# A nanobody against a clostridial DUF5659 protein, change by change

A tyrosine on a strand of the target sat in the middle of this binding site, between a charged helix and a group of loops. The target was a DUF5659 domain-containing protein from Clostridium, and the binder was a nanobody.

Target sequence: MKNTSKYYIIKNKDIATTIEVLTGQHPFMYPNKFEEGSFVYSFVNDEKFREIYDLVMDLLHKNANKK

Starting nanobody: QVQLVESGGGLVQAGGSLRLSCAASGRSISKYVMGWYRQAPGKQRELVAAISSGGRTLYGDFVKGRFTISRGNAKNTVYLQMNSLSVEDTAVYYCAASRDDSGLGGLDNETYMLYWGQGTQVTVSS

Predicted starting complex, target first:
Amino acid sequence: MKNTSKYYIIKNKDIATTIEVLTGQHPFMYPNKFEEGSFVYSFVNDEKFREIYDLVMDLLHKNANKK
Amino acid sequence: QVQLVESGGGLVQAGGSLRLSCAASGRSISKYVMGWYRQAPGKQRELVAAISSGGRTLYGDFVKGRFTISRGNAKNTVYLQMNSLSVEDTAVYYCAASRDDSGLGGLDNETYMLYWGQGTQVTVSS
Repeated sequence: MKNTSKYYIIKNKDIATTIEVLTGQHPFMYPNKFEEGSFVYSFVNDEKFREIYDLVMDLLHKNANKK
Repeated sequence: QVQLVESGGGLVQAGGSLRLSCAASGRSISKYVMGWYRQAPGKQRELVAAISSGGRTLYGDFVKGRFTISRGNAKNTVYLQMNSLSVEDTAVYYCAASRDDSGLGGLDNETYMLYWGQGTQVTVSS
């Protein structure tokens, strides 16, 4: 029984580029159905991806709180 | 890595109530969007409820005010209070977590969730 999505979608291009560089994954791009003219980025949702993504998001949150 | 473990499922009579819990470990869930999904046999998994890190909530249309999602960040746990249950609510309920930086839009698509629990069975008898 599969209880984990095979893929995970990142909506922000700058974050997706960062994750691409750090993981070595080349995400698939799909048109964003909620915002014409933009894309979403689909990554393989494996353990390495999750670890890197959480660390990146932690850093982004930490930096957003600093002045 | 985040591990999610659901509990509180079981057998309940129609019209009854259940409270589901999802205990998280590995990381604090305070920065995550948390959600509950359900899947009945032969059906696609569907969004039941989601709650943002800031406390905004979204519910599936079928909920009709009967369910409430909440988070206890100090206990690293998310809850689903289910009231006025009917046979149509019978399903396996899954907890899920996401680092969504753009709010709750699109969560009916499960590929916006990063971590998933193993599920807990809810069965409503008439």

Every structure and outcome here came from a model's prediction of the interface, and none from an experiment. Residues are numbered sequentially along each chain, without an antibody numbering scheme.

That tyrosine was the target's Y8. The nanobody's CDR3 lay against it and paired backbone to backbone with the neighbouring I9, while both CDR1 and CDR3 reached D54 and D58 on the target's helix. Each step altered the best design so far, which we will call the reference.

## Step 1: G106Y

We begin in CDR3, where G106 only grazed the target's F34. With tyrosine there, the design was far more likely to bind, by the model, and it became the reference. The ring lay against target K11 and F34, and the residue hydrogen-bonded to N32. Tyrosine probably covered a surface that glycine had left bare, offering both a flat face and a polar tip.

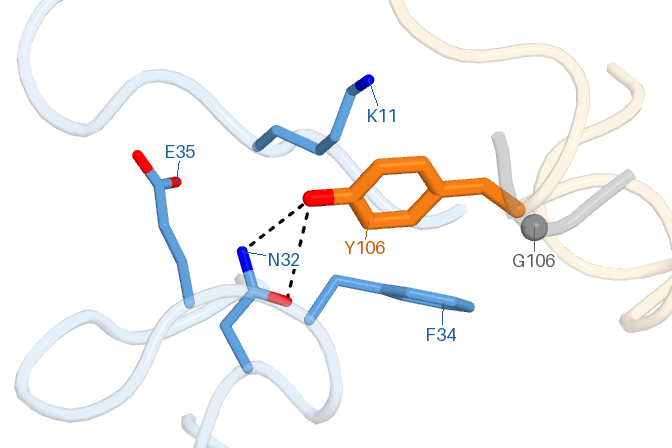
G106Y is shown with the old side chain in gray, the new one in orange, and target K11, N32, F34 and E35 in blue. Dashes in these pictures mark polar contacts in a single prediction; the text follows the consensus of the predictions, so the two can differ.

## Step 2: Y112L

Further along CDR3, Y112 rested against the target's I9 and K11. The model rated the leucine variant much less likely to bind. Leucine still reached I9 but no longer K11, and the binder's T111 came away from target Y8. The aromatic ring may have helped seat this stretch against the target's strand.

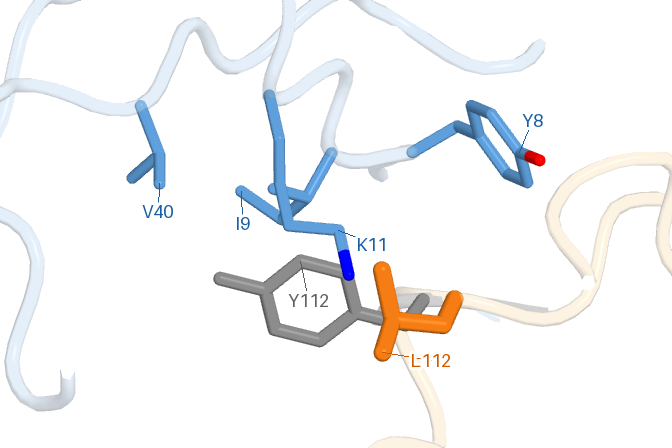
Y112L is shown beside target Y8, I9, K11 and V40.

## Step 3: S98Y

At the base of CDR3, S98 hydrogen-bonded to target Y8. Tyrosine made binding far less likely in the prediction. It leaned on Y8 without that bond, and the binder's D100 and S102 lost their polar contacts with target K11. A bulky residue here plausibly displaced the loop beyond it.

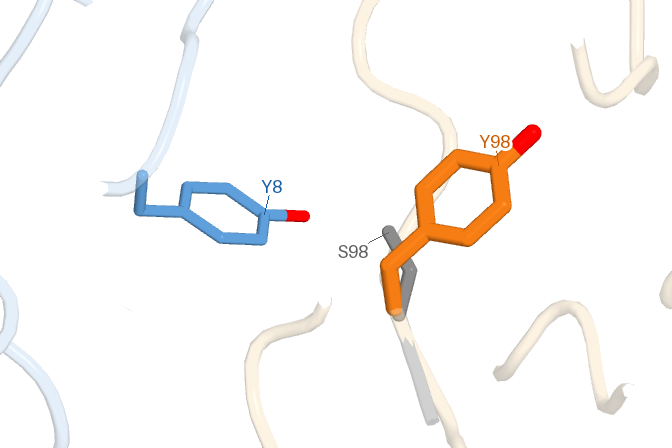
S98Y is shown next to target Y8.

## Step 4: Y106P

Proline replaced the binder's Y106, which had engaged target K11, N32 and F34. The computed chance of binding fell steeply. Proline found no lasting contact with the target, presumably because it lacked tyrosine's reach, and it may also have constrained the loop's backbone.

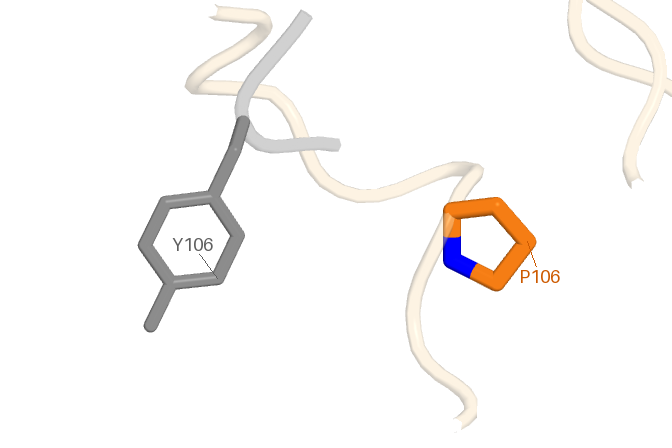
Y106P is shown with the old binder laid onto the new pose and no target residue close enough to draw.

## Step 5: R27S/G103K

In CDR1, R27 lay against target D54 and formed a salt bridge with D58, while G103 in CDR3 just brushed target K11. This pair of changes left the nanobody less likely to bind, by the model. S27 made no stable contact, although K103 gained a salt bridge to target E35 and the binder's K31 took up D58. Losing arginine beside the acidic helix may have outweighed those gains, but neither change was tested alone.

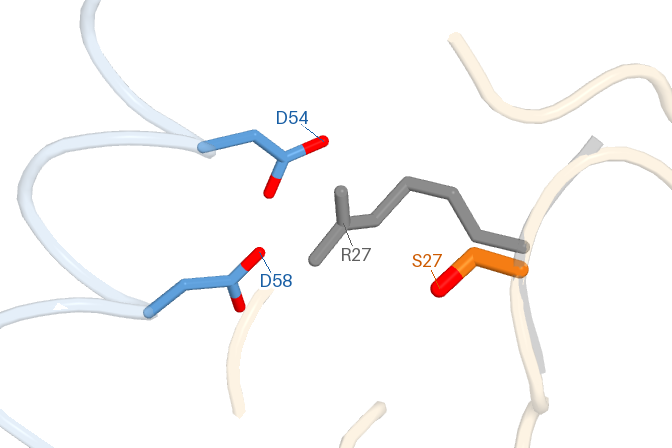
R27S is shown near target D54 and D58.

## Step 6: L114A

L114 of CDR3 nestled among target Y8, F49, R50 and Y53, with its backbone hydrogen-bonded to N45. Cut back to alanine, the design was predicted to be far less likely to bind. The model could no longer place the nanobody reliably, so there were no new contacts to read. A methyl group was probably too small for this largely aromatic pocket.

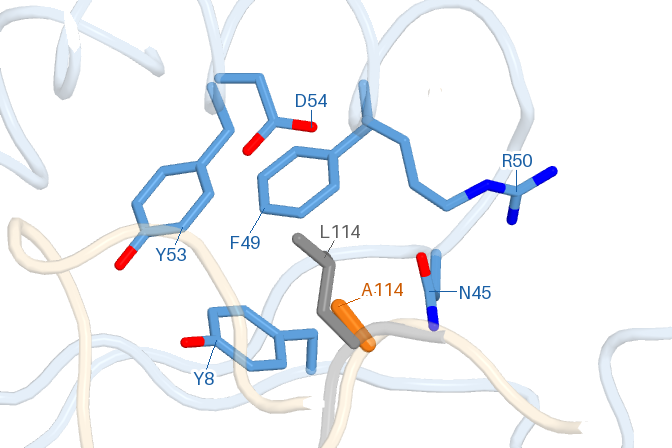
L114A is laid onto the earlier design's pose, among target Y8, N45, F49, R50, Y53 and D54.

## Step 7: Y106R

What about arginine in place of the tyrosine that met target K11, N32 and F34? By the model, that variant was less likely to bind. Arginine kept contact with K11 and F34 but missed the hydrogen bond to N32. Its long chain seemed to replace part of the ring's packing, at the price of a positive charge close to K11.

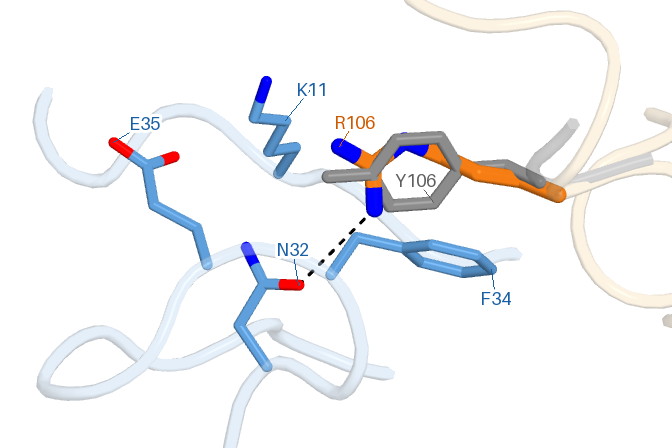
Y106R is shown with target K11, N32, F34 and E35.

## Step 8: Y106G/M113R

Here Y106, the partner of target K11, N32 and F34, reverted to glycine, and arginine replaced CDR3's M113, which only skimmed target S5, Y8 and N45. Predicted binding became far less likely, and no dependable arrangement of the complex emerged. Step 1 suggested that losing the tyrosine was costly, and the arginine may have added to the damage.

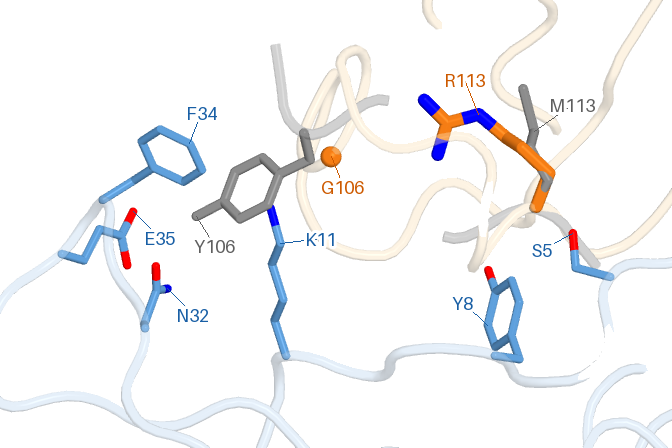
Y106G/M113R is shown with target S5, Y8, K11, N32, F34 and E35.

## Step 9: S102V/G105D

In the middle of CDR3, S102 hydrogen-bonded to target K11, and G105 lightly touched target F34. The double variant came out more likely to bind in the model and was carried forward as the reference. V102 now lay against K11 and D105 against F34, while the binder's D100 and Y112 both lost contact with K11. Added packing apparently made up for the lost polar bonds, though the credit belonged to the pair.

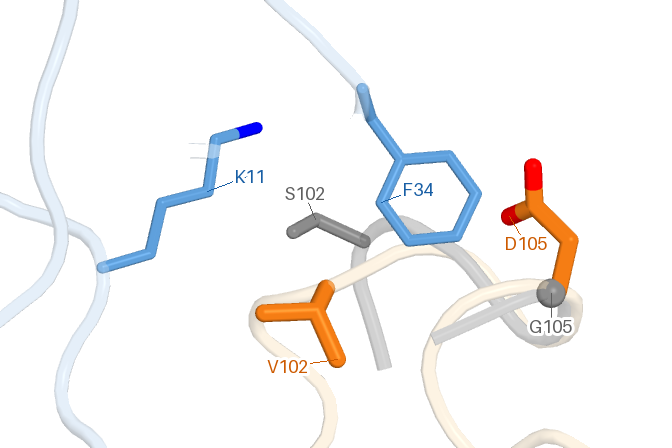
S102V/G105D is shown beside target K11 and F34.

## Step 10: Y106F/Y115F

Two CDR3 tyrosines lost their hydroxyls: Y106, hydrogen-bonded to target N32, and Y115, hydrogen-bonded to target D54. The model judged the result much less likely to bind. Both bonds disappeared. F115 still rested on target R50 and D54, while F106 kept K11 but left F34. At least one hydroxyl probably mattered, and this step could not say which.

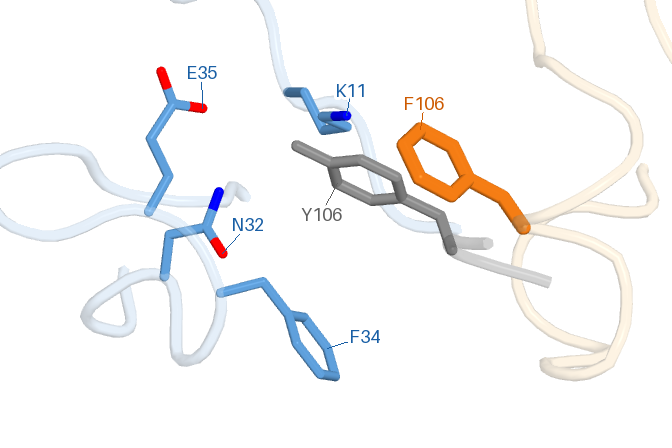
Y106F is shown with target K11, N32, F34 and E35.

## Step 11: Y112I

By now the binder's Y112 leaned only on target I9. Isoleucine in its place sharply lowered the modelled likelihood of binding. It made just glancing contact with target Y7 and Y8, and the binder's T111 again came off Y8. With leucine and isoleucine both faring badly, ring shape appeared to count for more than hydrophobicity alone.

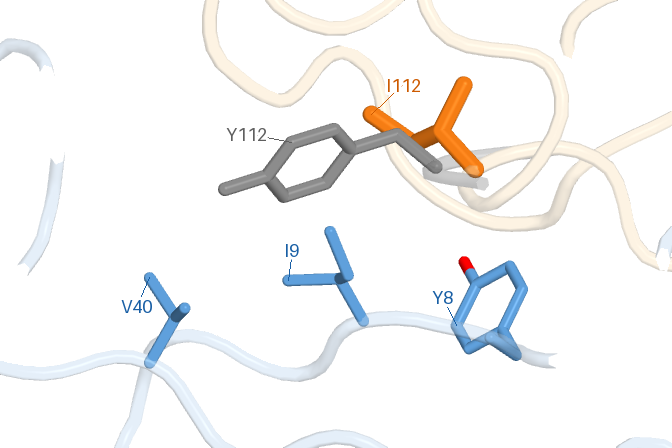
Y112I is shown near target Y8, I9 and V40.

## Step 12: L114V

Valine replaced L114 in the pocket formed by target Y8, F49, R50 and Y53. This design was far less likely to bind, according to the model. Valine touched the same residues, so the local contacts did not explain the drop, although the binder's R99 lost its salt bridge to target D54. The shorter side chain may have filled the pocket less completely.

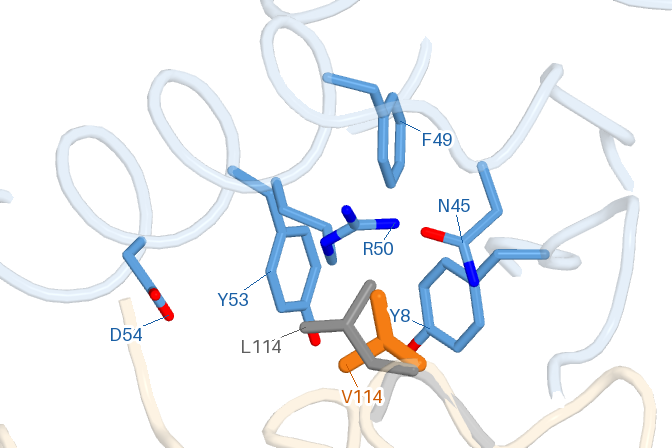
L114V is shown among target Y8, N45, F49, R50, Y53 and D54.

## Step 13: Y32H/S98V

Y32 in CDR1 hydrogen-bonded to target D54, as the binder's S98 did to target Y8. Changing both made the computed prospect of binding much poorer. H32 held no steady contact, V98 met Y8 without a hydrogen bond, and the binder's Q1 let go of target E47 and R50. The loss at 98 echoed step 3, but either change could have been responsible.

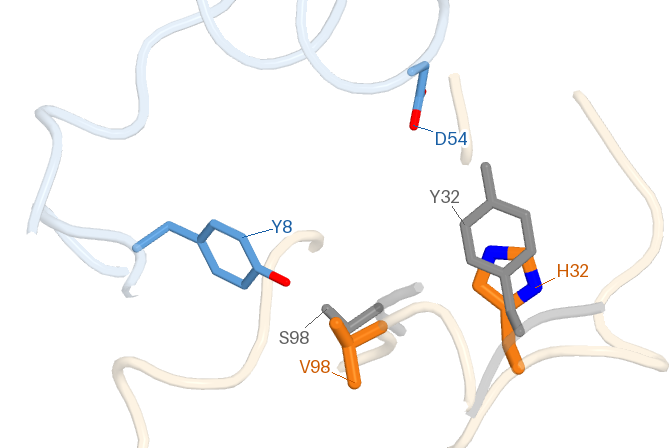
Y32H/S98V is shown with target Y8 and D54.

## Step 14: S98W

Tryptophan then replaced S98, the hydrogen-bond partner of target Y8. The model found binding far less likely. The indole pressed against Y8, while the framework's R45 and Y94 lost target N3. As with tyrosine, a large ring here probably nudged the nanobody out of position.

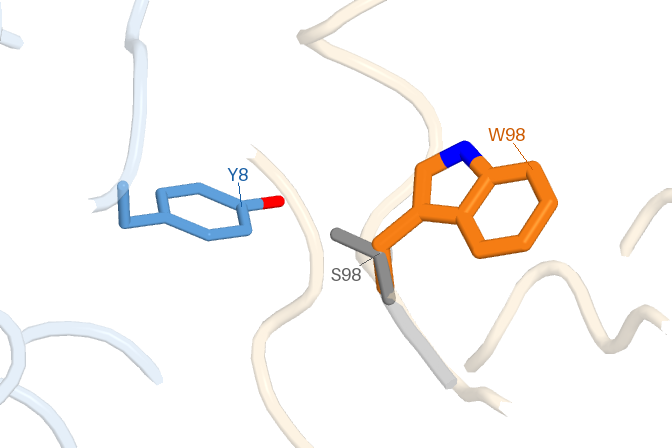
S98W is shown next to target Y8.

## Step 15: D105F/T111D

In CDR3, D105 touched target F34, and T111 ran along target Y7, Y8 and I9, pairing with the I9 backbone. Together these changes made the design more likely to bind, by the model, and it became the reference. F105 lay against F34, while D111 kept the backbone pairing and added a hydrogen bond to target S5. Aromatic packing, the new bond or both could have offset the loss of the binder's Q1 bonds to the helix.

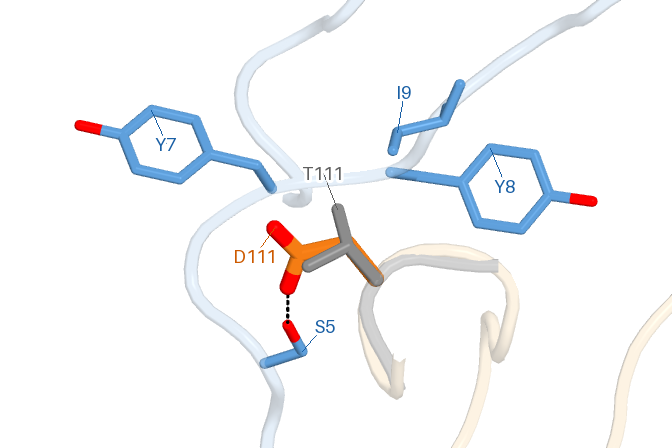
T111D is shown alongside target S5, Y7, Y8 and I9.

## Step 16: Y106S

Serine took the place of Y106, which still contacted target K11, N32 and F34. The variant was much less likely to bind in the prediction. S106 hydrogen-bonded to K11, but the binder's V102 and F105 lost their hold on K11 and F34. A hydroxyl without the ring seemed unable to support the surrounding loop.

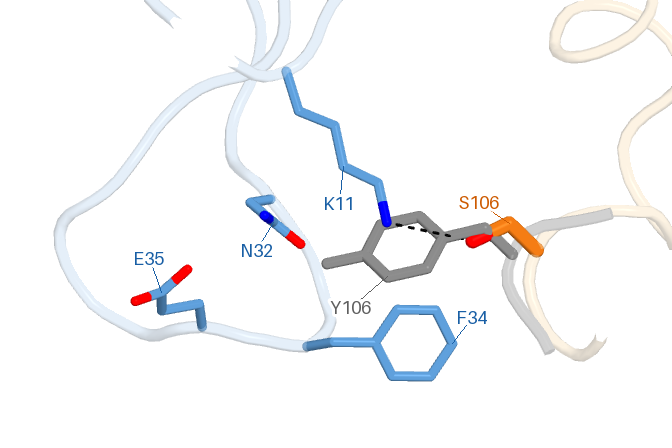
Y106S is shown with target K11, N32, F34 and E35.

## Step 17: R27Y/S98L

This step replaced R27, salt-bridged to target D58, and S98, hydrogen-bonded to target Y8. Binding was far less likely by the model, which settled on no trustworthy placement of the nanobody. Lost charge at 27 and added bulk at 98 both fitted earlier results, but their effects could not be separated.

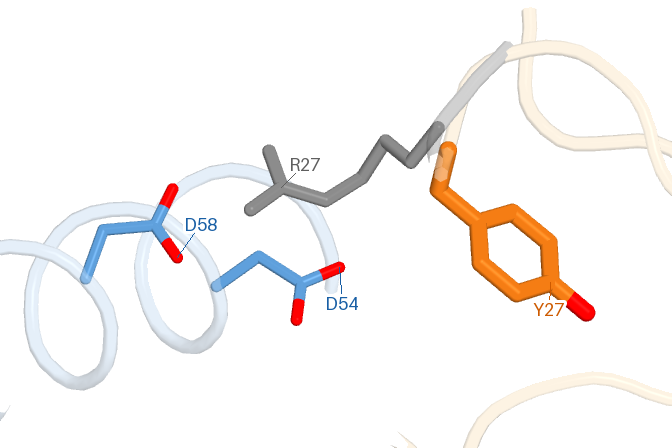
R27Y is laid onto the earlier design's pose, near target D54 and D58.

## Step 18: L114I

L114, enclosed by target Y8, F49, R50 and Y53, became its isomer isoleucine. The model rated this design more likely to bind, making it the reference. I114 kept the same neighbours and the backbone bond to target N45. Elsewhere, the binder's E110 settled against target S5, while its Y32 and D101 lost hydrogen bonds to the helix. The contacts gave no clear explanation; perhaps isoleucine kept the volume that alanine and valine lacked, in a better-fitting shape.

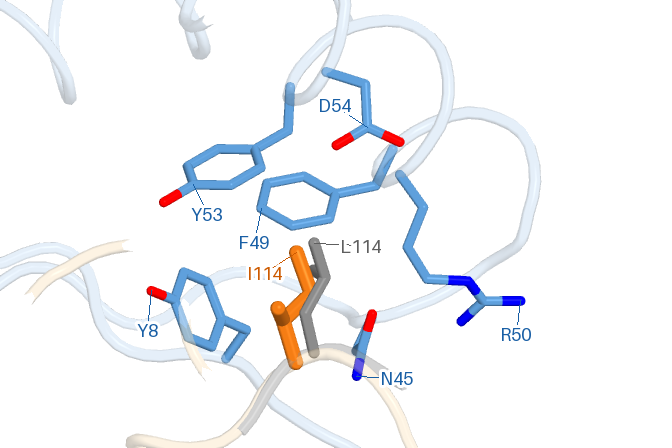
L114I is shown among target Y8, N45, F49, R50, Y53 and D54.

## Step 19: Y106E/M113F

Glutamate replaced Y106 against target K11, N32 and F34, and phenylalanine replaced M113, which hardly reached target S5, Y8 and N45. The predicted likelihood of binding dropped a long way. E106 formed a salt bridge with K11 and still touched F34 but lost N32, while F113 stayed peripheral. The binder's S98 also lost its bond to Y8. Complementary charge was probably no substitute for tyrosine, although F113 may have shared the blame.

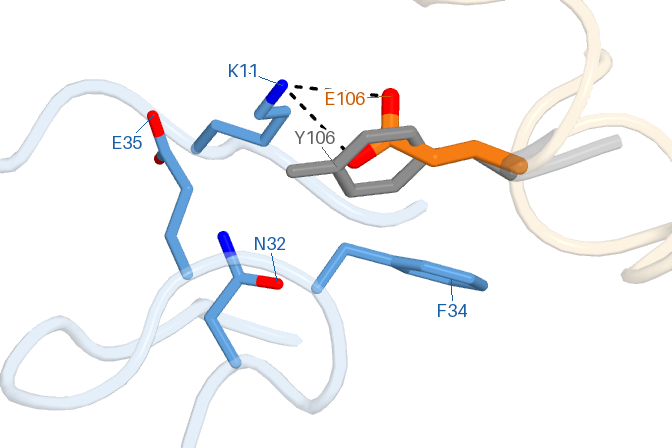
Y106E is shown with target K11, N32, F34 and E35.

## The resulting design: S102V/G105F/G106Y/T111D/L114I

The best design overall was the reference from step 18. It differed from the start only in CDR3 and was far more likely to bind, by the model.

Final nanobody: QVQLVESGGGLVQAGGSLRLSCAASGRSISKYVMGWYRQAPGKQRELVAAISSGGRTLYGDFVKGRFTISRGNAKNTVYLQMNSLSVEDTAVYYCAASRDDVGLFYLDNEDYMIYWGQGTQVTVSS

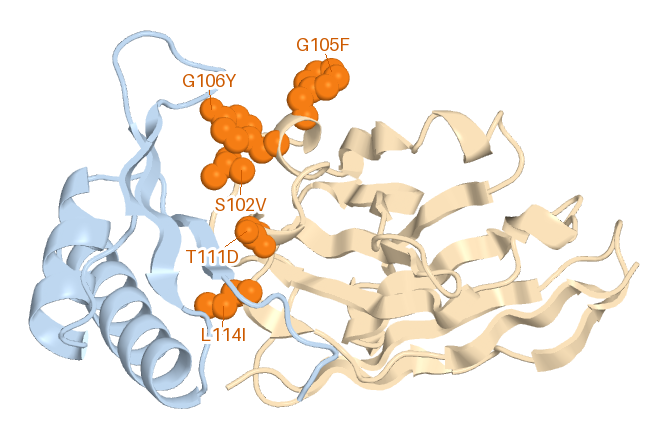
The whole final complex is shown with the target in pale blue, the binder in pale orange, and the side chains that differ from the start as orange spheres.

## What this target wanted from a binder

Around the target's Y8, the predictions favored a close fit. That meant isoleucine, or next best leucine, at binder position 114, and a small, hydrogen-bonding serine at 98. Along the target's strand, they favored tyrosine at 112 beside a residue 111 that paired with the I9 backbone.

At the target's K11, N32 and F34, they favored tyrosine at 106 over every alternative tried, probably for its combination of ring and hydroxyl. The binder's V102, F105 and D111 were also in the preferred design, though each arrived as half of a pair. Facing the target's acidic D54 and D58, that design kept R27, R99 and Y115, a choice supported by contacts more than by isolated changes.

The predictions disfavored smaller side chains at 114, larger or nonpolar ones at 98, aliphatic ones at 112, and any replacement of Y106, even one that brought a new salt bridge.